# Mutations in a minibinder against MraZ

The target is the bacterial transcriptional regulator MraZ.

Target sequence: MFLGRFTHAIDDKGRLAIPARFREAFRGQGVLTRGIDRCLTLYPMDSWQPLAEKVSSLSISDPDARAFRRMVFAEATVVEFDRQGRILLPPELRAYAGLEREAIVVGVHSYVEIWSPENWAAQAELLAAEGPSIAQRLATLI

Starting binder: SDREALRQFIRQYILQYKRWARDAQERADRLARADDDDDDAAARAAADRYANREYLRGVRTLKRLLRKYQ

This is the structural model for those sequences.
Amino acid sequence: MFLGRFTHAIDDKGRLAIPARFREAFRGQGVLTRGIDRCLTLYPMDSWQPLAEKVSSLSISDPDARAFRRMVFAEATVVEFDRQGRILLPPELRAYAGLEREAIVVGVHSYVEIWSPENWAAQAELLAAEGPSIAQRLATLI
Amino acid sequence: SDREALRQFIRQYILQYKRWARDAQERADRLARADDDDDDAAARAAADRYANREYLRGVRTLKRLLRKYQ
């Protein structure tokens, strides 16, 4: 279970240390994808693998299923944790999320999100202004 | 259930592609209001309009897939 918010630097090579309390759940690797919002999502393999298996089991004769497989797997990358608990953020994913020198690393129960400070601040303002409406809309999607 | 998890995953991608389509349209609109003599701006606007159509096509594909798993 991932909880909390941490600010960490991104080094010159694009490496980001994941908070120590989050690292055990990843067991040395994770899957990095684009978030719905302008952030990155980092899944533990235990959370990613079952979803990947379900997507992979869709009929290959269905062109919509083949397109979905490409959407899911072509934009995901496995990242390895180094001995200092850092992952390398690919340049295109950094550009998507607006990540430069700092990241806000956020626990979201079953996965971790990685935000630029600017995008996080914008999202925090949105939540303060629209939180009840957002919660109501999310309840209808569940 | 496995079916519900798959549906939610497809919905996540629908929302993502809708966001990308809106972003591309907004960029194209901004570029269209720029200097009319800028050939680079016109080319970038055309590329963003193409991207918008491609992302919306992705949304339609994902919605068809979602209906198959209702």

All structures here are computed, and each outcome is inferred from a predicted score for the interface, not measured.

## Trial 1: isoleucine 10 to leucine, tyrosine 17 to lysine

In the binder's first helix, Ile10 rests on target Phe68 and Tyr17 on target Met71. How do these mutations compare with the parent, the best design so far?

Prediction: The variant is inferior by the score, so the starting design remains the parent. Both contacts survive, though lysine may cover a greasy methionine less well than a ring does.

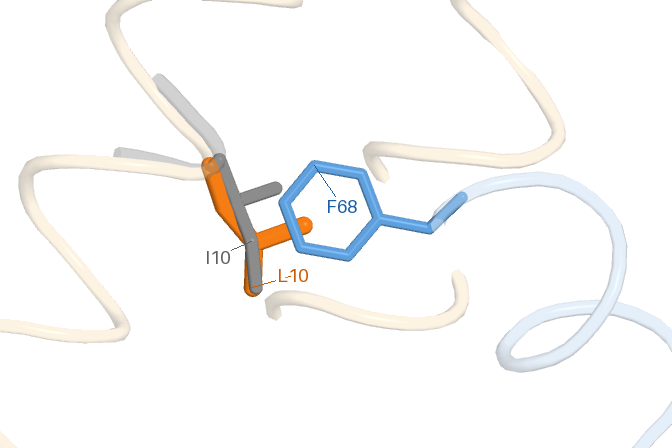
Isoleucine 10 to leucine beside target Phe68, with the old side chain gray, the new one orange and target residues blue. Dashes in these pictures mark polar contacts in a single prediction; the text follows the consensus of the predictions, so the two can differ.

## Trial 2: glutamine 12 to proline, tyrosine 17 to glutamine, arginine 64 to glutamine

Binder Gln12 touches target Ile36 and hydrogen-bonds to target Tyr43, while Tyr17 covers target Met71. From the second helix, Arg64 forms a salt bridge with target Asp64. What happens when all three change?

Prediction: The result is far inferior, with no reliable placement on the target. Proline may disrupt the helix, and glutamine cannot supply a salt bridge.

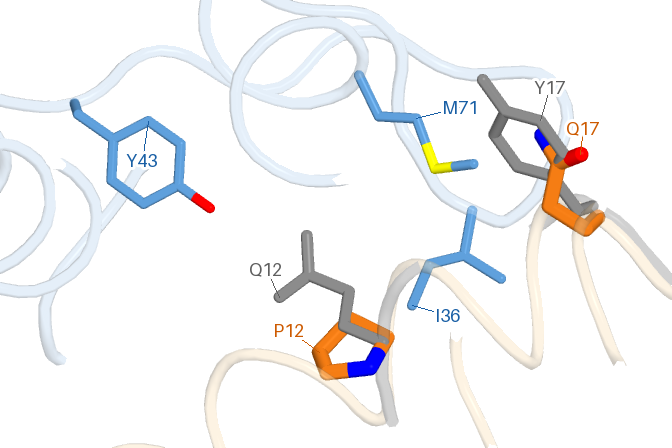
Glutamine 12 to proline and tyrosine 17 to glutamine, with target Ile36, Tyr43 and Met71.

## Trial 3: arginine 11 to asparagine, leucine 65 to glutamine

Binder Arg11 has no lasting target contact, whereas Leu65, in the second helix, sits against target Asp64, Ala65 and Phe68. Can both become amides?

Prediction: By the score this pair is far inferior, and its position is uncertain. A polar group against target Phe68 is the likelier cause.

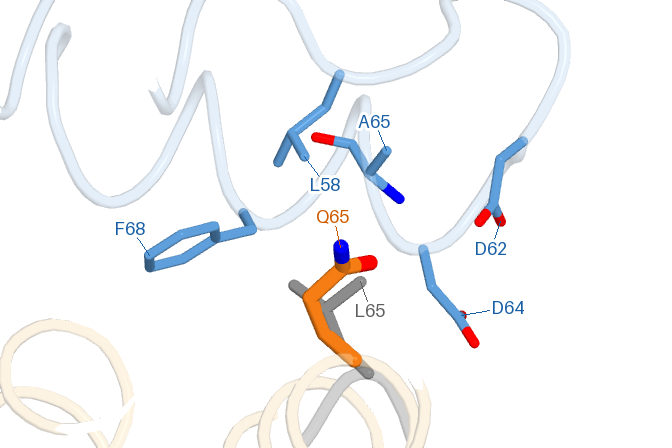
Leucine 65 to glutamine near target Asp64, Ala65 and Phe68.

## Trial 4: isoleucine 10 to leucine, glycine 58 to phenylalanine, threonine 61 to histidine

Binder Ile10 meets target Phe68. In the second helix, Gly58 grazes target Met71 and Thr61 touches target Asp64. What do two added rings bring?

Prediction: They come with a far inferior score. Leu10 keeps its contact, Phe58 reaches target Met71, and His61 touches target Ala67 and hydrogen-bonds to Asp64. Binder Leu15 loses target Ile36, so the bulk may shift the binder.

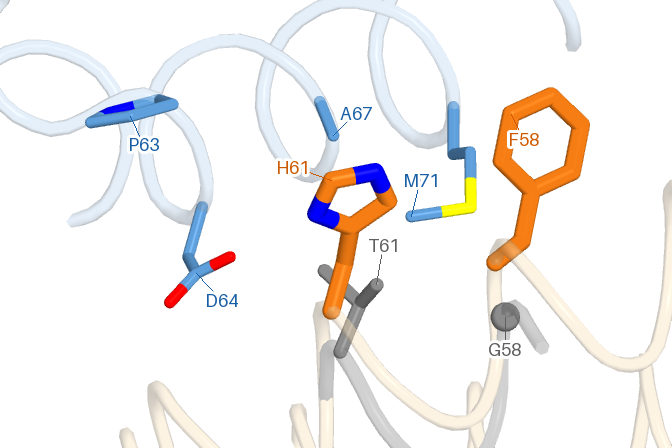
Threonine 61 to histidine and glycine 58 to phenylalanine, with target Asp64, Ala67 and Met71.

## Trial 5: alanine 5 to glutamate, threonine 61 to isoleucine

Early in the first helix, binder Ala5 brushes target Leu51 and Lys54, while Thr61 lies against target Asp64. How do longer side chains fare?

Prediction: This design is superior and becomes the parent. Glu5 forms a salt bridge with target Lys54, and Ile61 extends to target Ala67. Either the charge pairing or the added nonpolar contact could be responsible.

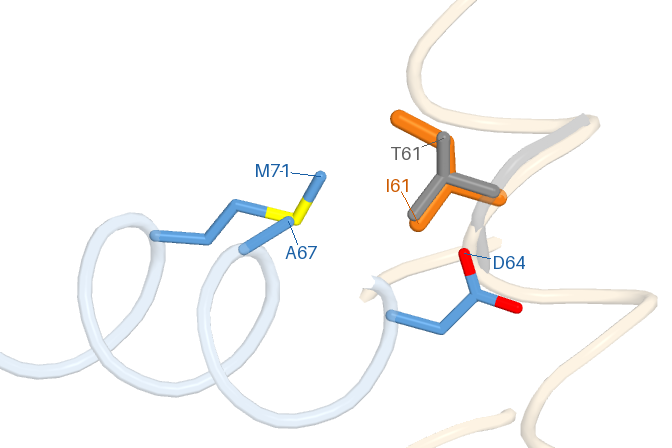
Threonine 61 to isoleucine beside target Asp64, Ala67 and Met71.

## Trial 6: glutamine 12 to leucine, tryptophan 20 to arginine, arginine 27 to glutamate

Along the first helix, binder Gln12 contacts target Ile36 and Tyr43, Trp20 lies on target Arg34 and hydrogen-bonds to Tyr96, and Arg27 has no stable partner. What follows from replacing them?

Prediction: The score is superior, and all three mutations carry forward. Leu12 keeps only target Ile36, and Glu27 stays free. Arg20 touches target Tyr96 and pairs with Glu75, perhaps offsetting repulsion from target Arg34. Binder Leu6 and Asp23 gain packing against target Lys54 and Arg38, respectively.

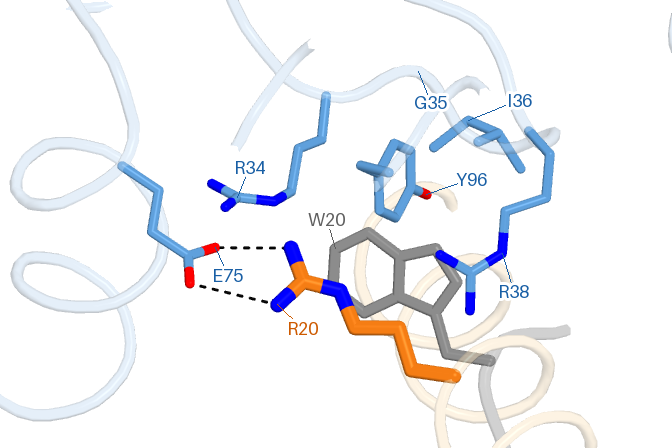
Tryptophan 20 to arginine among target Arg34, Glu75 and Tyr96.

## Trial 7: arginine 7 to methionine, alanine 24 to histidine, aspartate 48 to asparagine

These binder positions, two in the first helix and one in the second, have no steady target contacts. Do they matter?

Prediction: The score is about level, and the parent stays. The replacements also find no partner, which probably explains it.

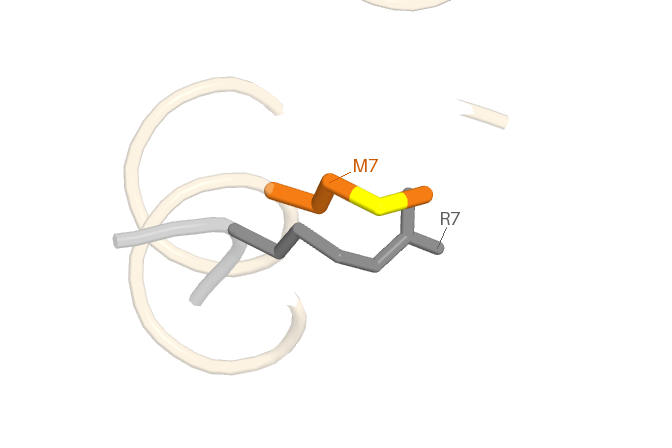
Arginine 7 to methionine, with no target residue close enough to draw.

## Trial 8: aspartate 2 to tryptophan, leucine 65 to histidine, lysine 68 to aspartate

Binder Asp2 touches target Lys54, and Leu65 lies against target Phe68 and its neighbors. Lys68, late in the second helix, forms salt bridges with target Asp62 and Asp64. Is there latitude here?

Prediction: The variant is far inferior and has no dependable docking position. Aspartate would face two like charges, and position 65 again turns polar.

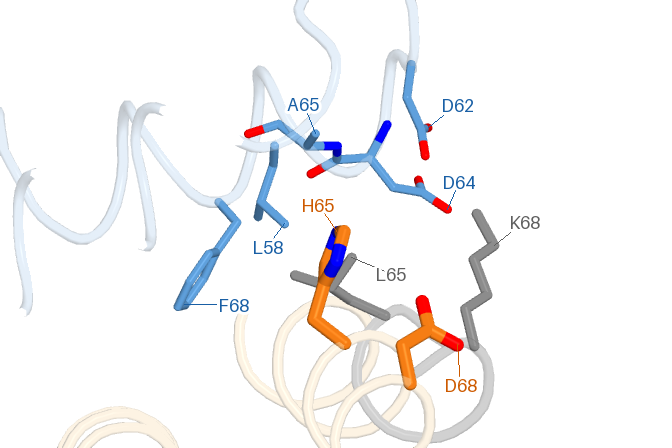
Leucine 65 to histidine and lysine 68 to aspartate, near target Asp62, Asp64 and Phe68.

## Trial 9: aspartate 2 to arginine, leucine 6 to asparagine, tyrosine 17 to tryptophan

Binder Asp2 meets target Lys54, Leu6 covers target Lys54, Val55 and Leu58, and Tyr17 meets target Met71. How does this first-helix set perform?

Prediction: It is inferior to the parent. Trp17 retains target Met71, but Arg2 loses contact and Asn6 only skims the surface, plausibly uncovering a nonpolar patch. Binder Tyr13 and Asp23 also lose packing against target Met71 and Arg38, respectively.

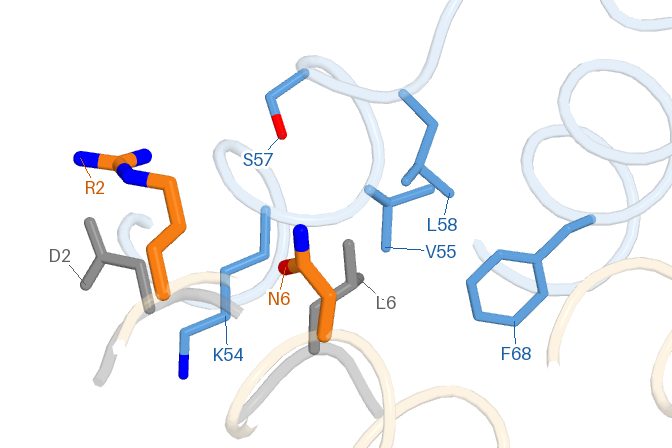
Leucine 6 to asparagine and aspartate 2 to arginine, with target Lys54, Val55 and Leu58.

## Trial 10: arginine 22 to glutamine, alanine 43 to arginine

Neither binder residue, one per helix, holds a target contact. Does moving a positive charge between them register?

Prediction: The score hardly changes, and the parent is kept. Both positions remain unengaged, so the interface probably feels little.

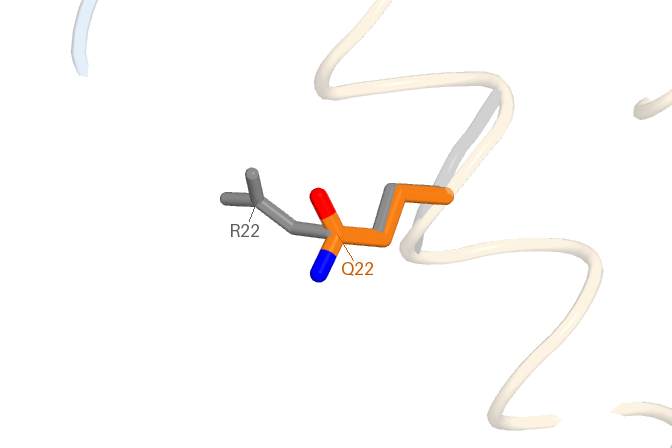
Arginine 22 to glutamine, with no target residue near enough to show.

## Trial 11: tyrosine 17 to aspartate, arginine 19 to phenylalanine, arginine 64 to tyrosine

Binder Tyr17 rests on target Met71, while Arg19 and Arg64 form salt bridges with target Asp37 and Asp64, respectively. Can rings stand in for the arginines?

Prediction: This combination is far inferior, leaving the binder's placement unresolved. Losing two charge pairs and putting an acid beside methionine could each contribute.

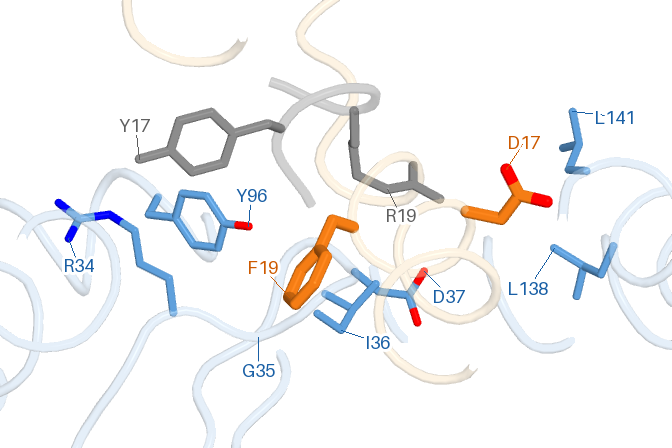
Arginine 19 to phenylalanine and tyrosine 17 to aspartate, laid onto the parent's pose near target Ile36, Asp37 and Tyr96.

## Trial 12: leucine 12 to glutamine, glutamine 16 to methionine, tyrosine 69 to valine

Binder Leu12 and Gln16 touch target Ile36, and Gln16 hydrogen-bonds to the backbone of target Arg34 and Gly35. Tyr69, ending the second helix, meets target Leu58. What do these swaps do?

Prediction: They leave the score about even, and the parent stands. Gln12 and Met16 both touch target Ile36, while Val69 scarcely reaches target Leu58. Methionine's packing may compensate for the missing hydrogen bonds.

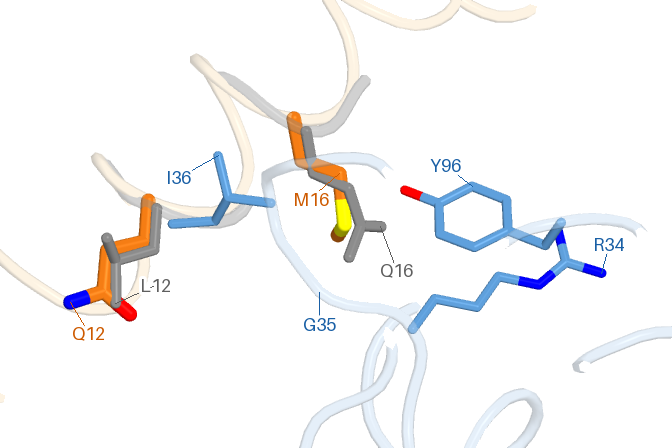
Glutamine 16 to methionine and leucine 12 to glutamine, with target Arg34, Gly35 and Ile36.

## Trial 13: phenylalanine 9 to isoleucine, glutamine 16 to methionine

In the first helix, binder Phe9 nestles among target Leu51, Val55, Phe68 and Val72, and Gln16 holds the target's Arg34 to Ile36 stretch. How much do these contacts count?

Prediction: The variant is comparable to the parent, which stays. Met16 keeps target Ile36, Ile9 only grazes its surroundings, and binder Asp2 leaves target Lys54. The contacts do not explain why so little changes.

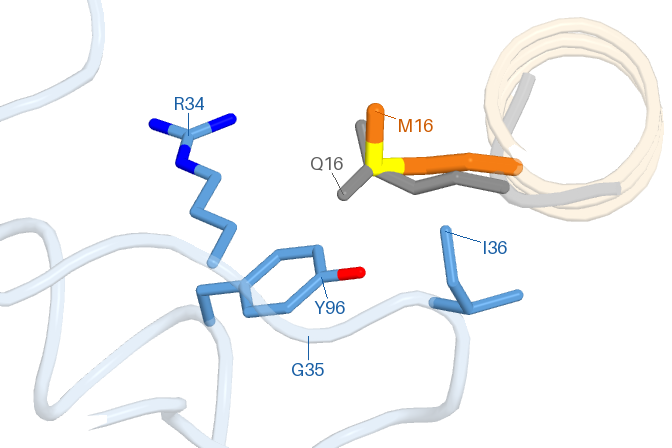
Glutamine 16 to methionine beside target Arg34, Gly35 and Ile36.

## Trial 14: tyrosine 13 to leucine, leucine 62 to isoleucine, tyrosine 69 to serine

Binder Tyr13 and Leu62, from opposite helices, share target Phe68 and Met71. Tyr13 also reaches target Val72, and Tyr69 touches target Leu58. Will other shapes serve?

Prediction: The design comes out far inferior, with no trustworthy pose. The patch around target Phe68 may need a particular fit as well as hydrophobicity, though Ser69 could contribute.

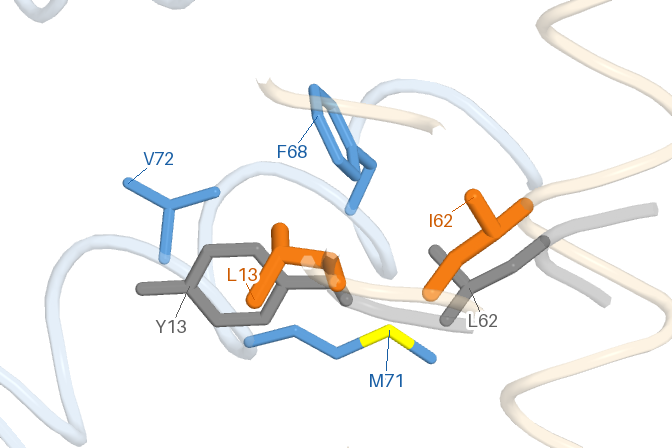
Tyrosine 13 to leucine and leucine 62 to isoleucine, with target Phe68, Met71 and Val72.

## Trial 15: glutamate 5 to isoleucine, phenylalanine 9 to isoleucine

Binder Glu5 pairs with target Lys54, and Phe9 occupies the nonpolar patch by target Leu51. How do two isoleucines compare?

Prediction: The score is similar, so the parent remains. Ile5 touches target Lys54, which binder Leu6 loses, and Ile9 keeps only target Leu51. The salt bridge appears dispensable here.

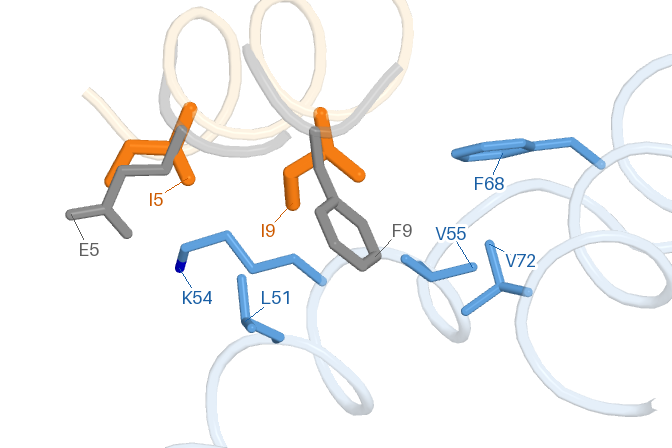
Phenylalanine 9 to isoleucine and glutamate 5 to isoleucine, near target Leu51, Lys54 and Val55.

## Trial 16: tyrosine 17 to lysine, lysine 18 to histidine, leucine 62 to lysine

Binder Tyr17 and Leu62 both contact target Met71, Leu62 also touches target Phe68, and Lys18 is unengaged. What do lysines do here?

Prediction: A far inferior design results, its arrangement uncertain. Burying a charge at position 62 is a likely cost, on top of losing Tyr17.

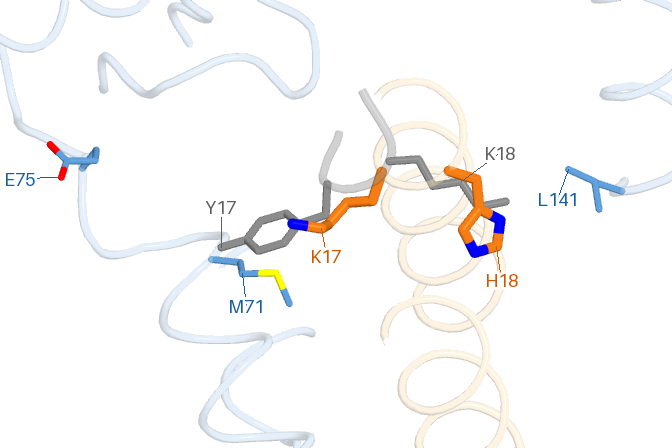
Tyrosine 17 to lysine and lysine 18 to histidine, with target Met71 and Glu75.

## Trial 17: glutamine 16 to methionine, glutamate 27 to arginine, arginine 33 to aspartate

Binder Gln16 grips the target backbone beside Ile36, while Glu27 and Arg33, farther along the first helix, have no steady partners. What is the effect?

Prediction: The score is essentially unchanged, as is the parent. Met16 again touches target Ile36, and the reversed charges stay unpaired. With positions 12 and 27 each reverted at little cost, Arg20 may explain the gain in trial 6, though no variant isolates it.

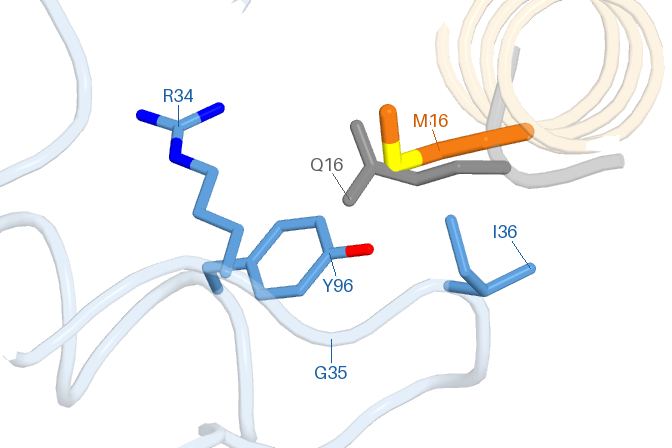
Glutamine 16 to methionine near target Arg34, Ile36 and Tyr96.

## Trial 18: phenylalanine 9 to isoleucine, tyrosine 55 to leucine, tyrosine 69 to valine

Binder Phe9 contacts target Leu51, Val55, Phe68 and Val72. In the second helix, Tyr55 has no stable target contact and Tyr69 meets target Leu58. What happens without these three rings?

Prediction: The variant is superior by the score and becomes the parent. Ile9 touches target Lys54, Leu55 remains free, and Val69 just brushes target Leu58. Binder Arg19 trades its salt bridge with target Asp37 for a hydrogen bond to target Tyr96 and contact with the like-charged Arg38. Binder Asp2 and Tyr13 lose target Lys54 and Met71, respectively. The binder may settle differently, but the contacts give no clear explanation.

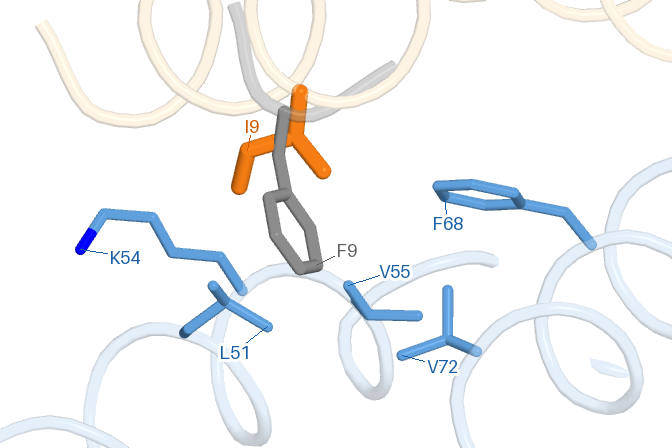
Phenylalanine 9 to isoleucine among target Leu51, Lys54, Val55, Phe68 and Val72.

## Trial 19: tyrosine 17 to phenylalanine, arginine 20 to glutamine, isoleucine 61 to leucine

Binder Tyr17 touches target Met71, Arg20 lies on target Tyr96 near Arg34, and Ile61 spans target Asp64, Ala67 and Met71. How do these replacements fare?

Prediction: The score is far inferior, and the parent is retained. All three keep their packing partners, and Gln20 hydrogen-bonds to target Arg34. Binder Arg19 returns to target Asp37, losing target Arg38 and a hydrogen bond to the target's Ile36 backbone. These changes do not account for so large a drop.

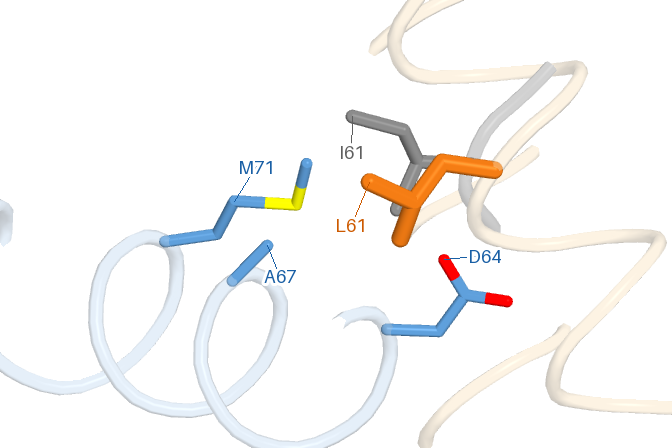
Isoleucine 61 to leucine beside target Asp64, Ala67 and Met71.

## What does MraZ want from a binder?

The best design comes from trial 18 and also carries the mutations of trials 5 and 6. It is far superior to the start by the score, with a confidently predicted interface.

Final binder: SDREELRQIIRLYILQYKRRARDAQEEADRLARADDDDDDAAARAAADRYANRELLRGVRILKRLLRKVQ

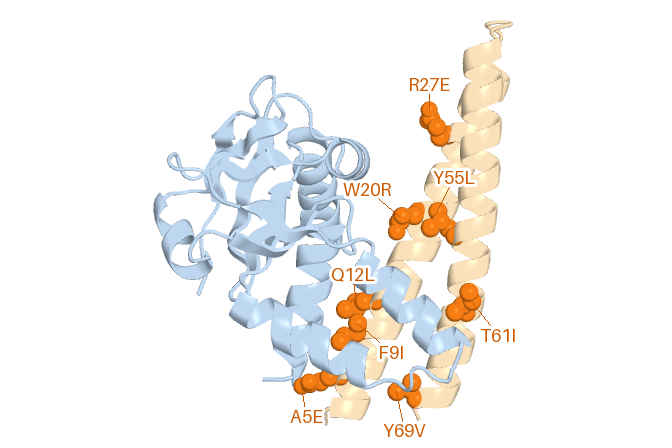
The final complex, with the target pale blue, the binder pale orange and side chains that differ from the start as orange spheres.

Because mutations always come in groups, preferences at single positions are inferences. The predictions favor nonpolar cover of target Phe68 and Met71 by binder Ile10, Tyr13, Tyr17, Ile61, Leu62 and Leu65, with Leu6 on target Val55 and Leu58. Shape seems to matter, since even conservative swaps at 10, 17, 61 and 62 appear only in inferior designs.

Around that patch, the predictions favor binder Arg64 and Lys68 facing target Asp62 and Asp64, Arg19 and Arg20 near target Tyr96, and Asp23 paired with target Arg38. There is more freedom at binder positions 5 (glutamate or isoleucine), 9 (phenylalanine or isoleucine), 12 (leucine or glutamine), 16 (glutamine or methionine) and 69 (tyrosine or valine), and at most tested positions away from the target.

They disfavor polar residues at binder positions 6, 62 and 65, proline within the first helix, added rings at 58 and 61, replacing Tyr17, and removing the positive charges that face the target's aspartates.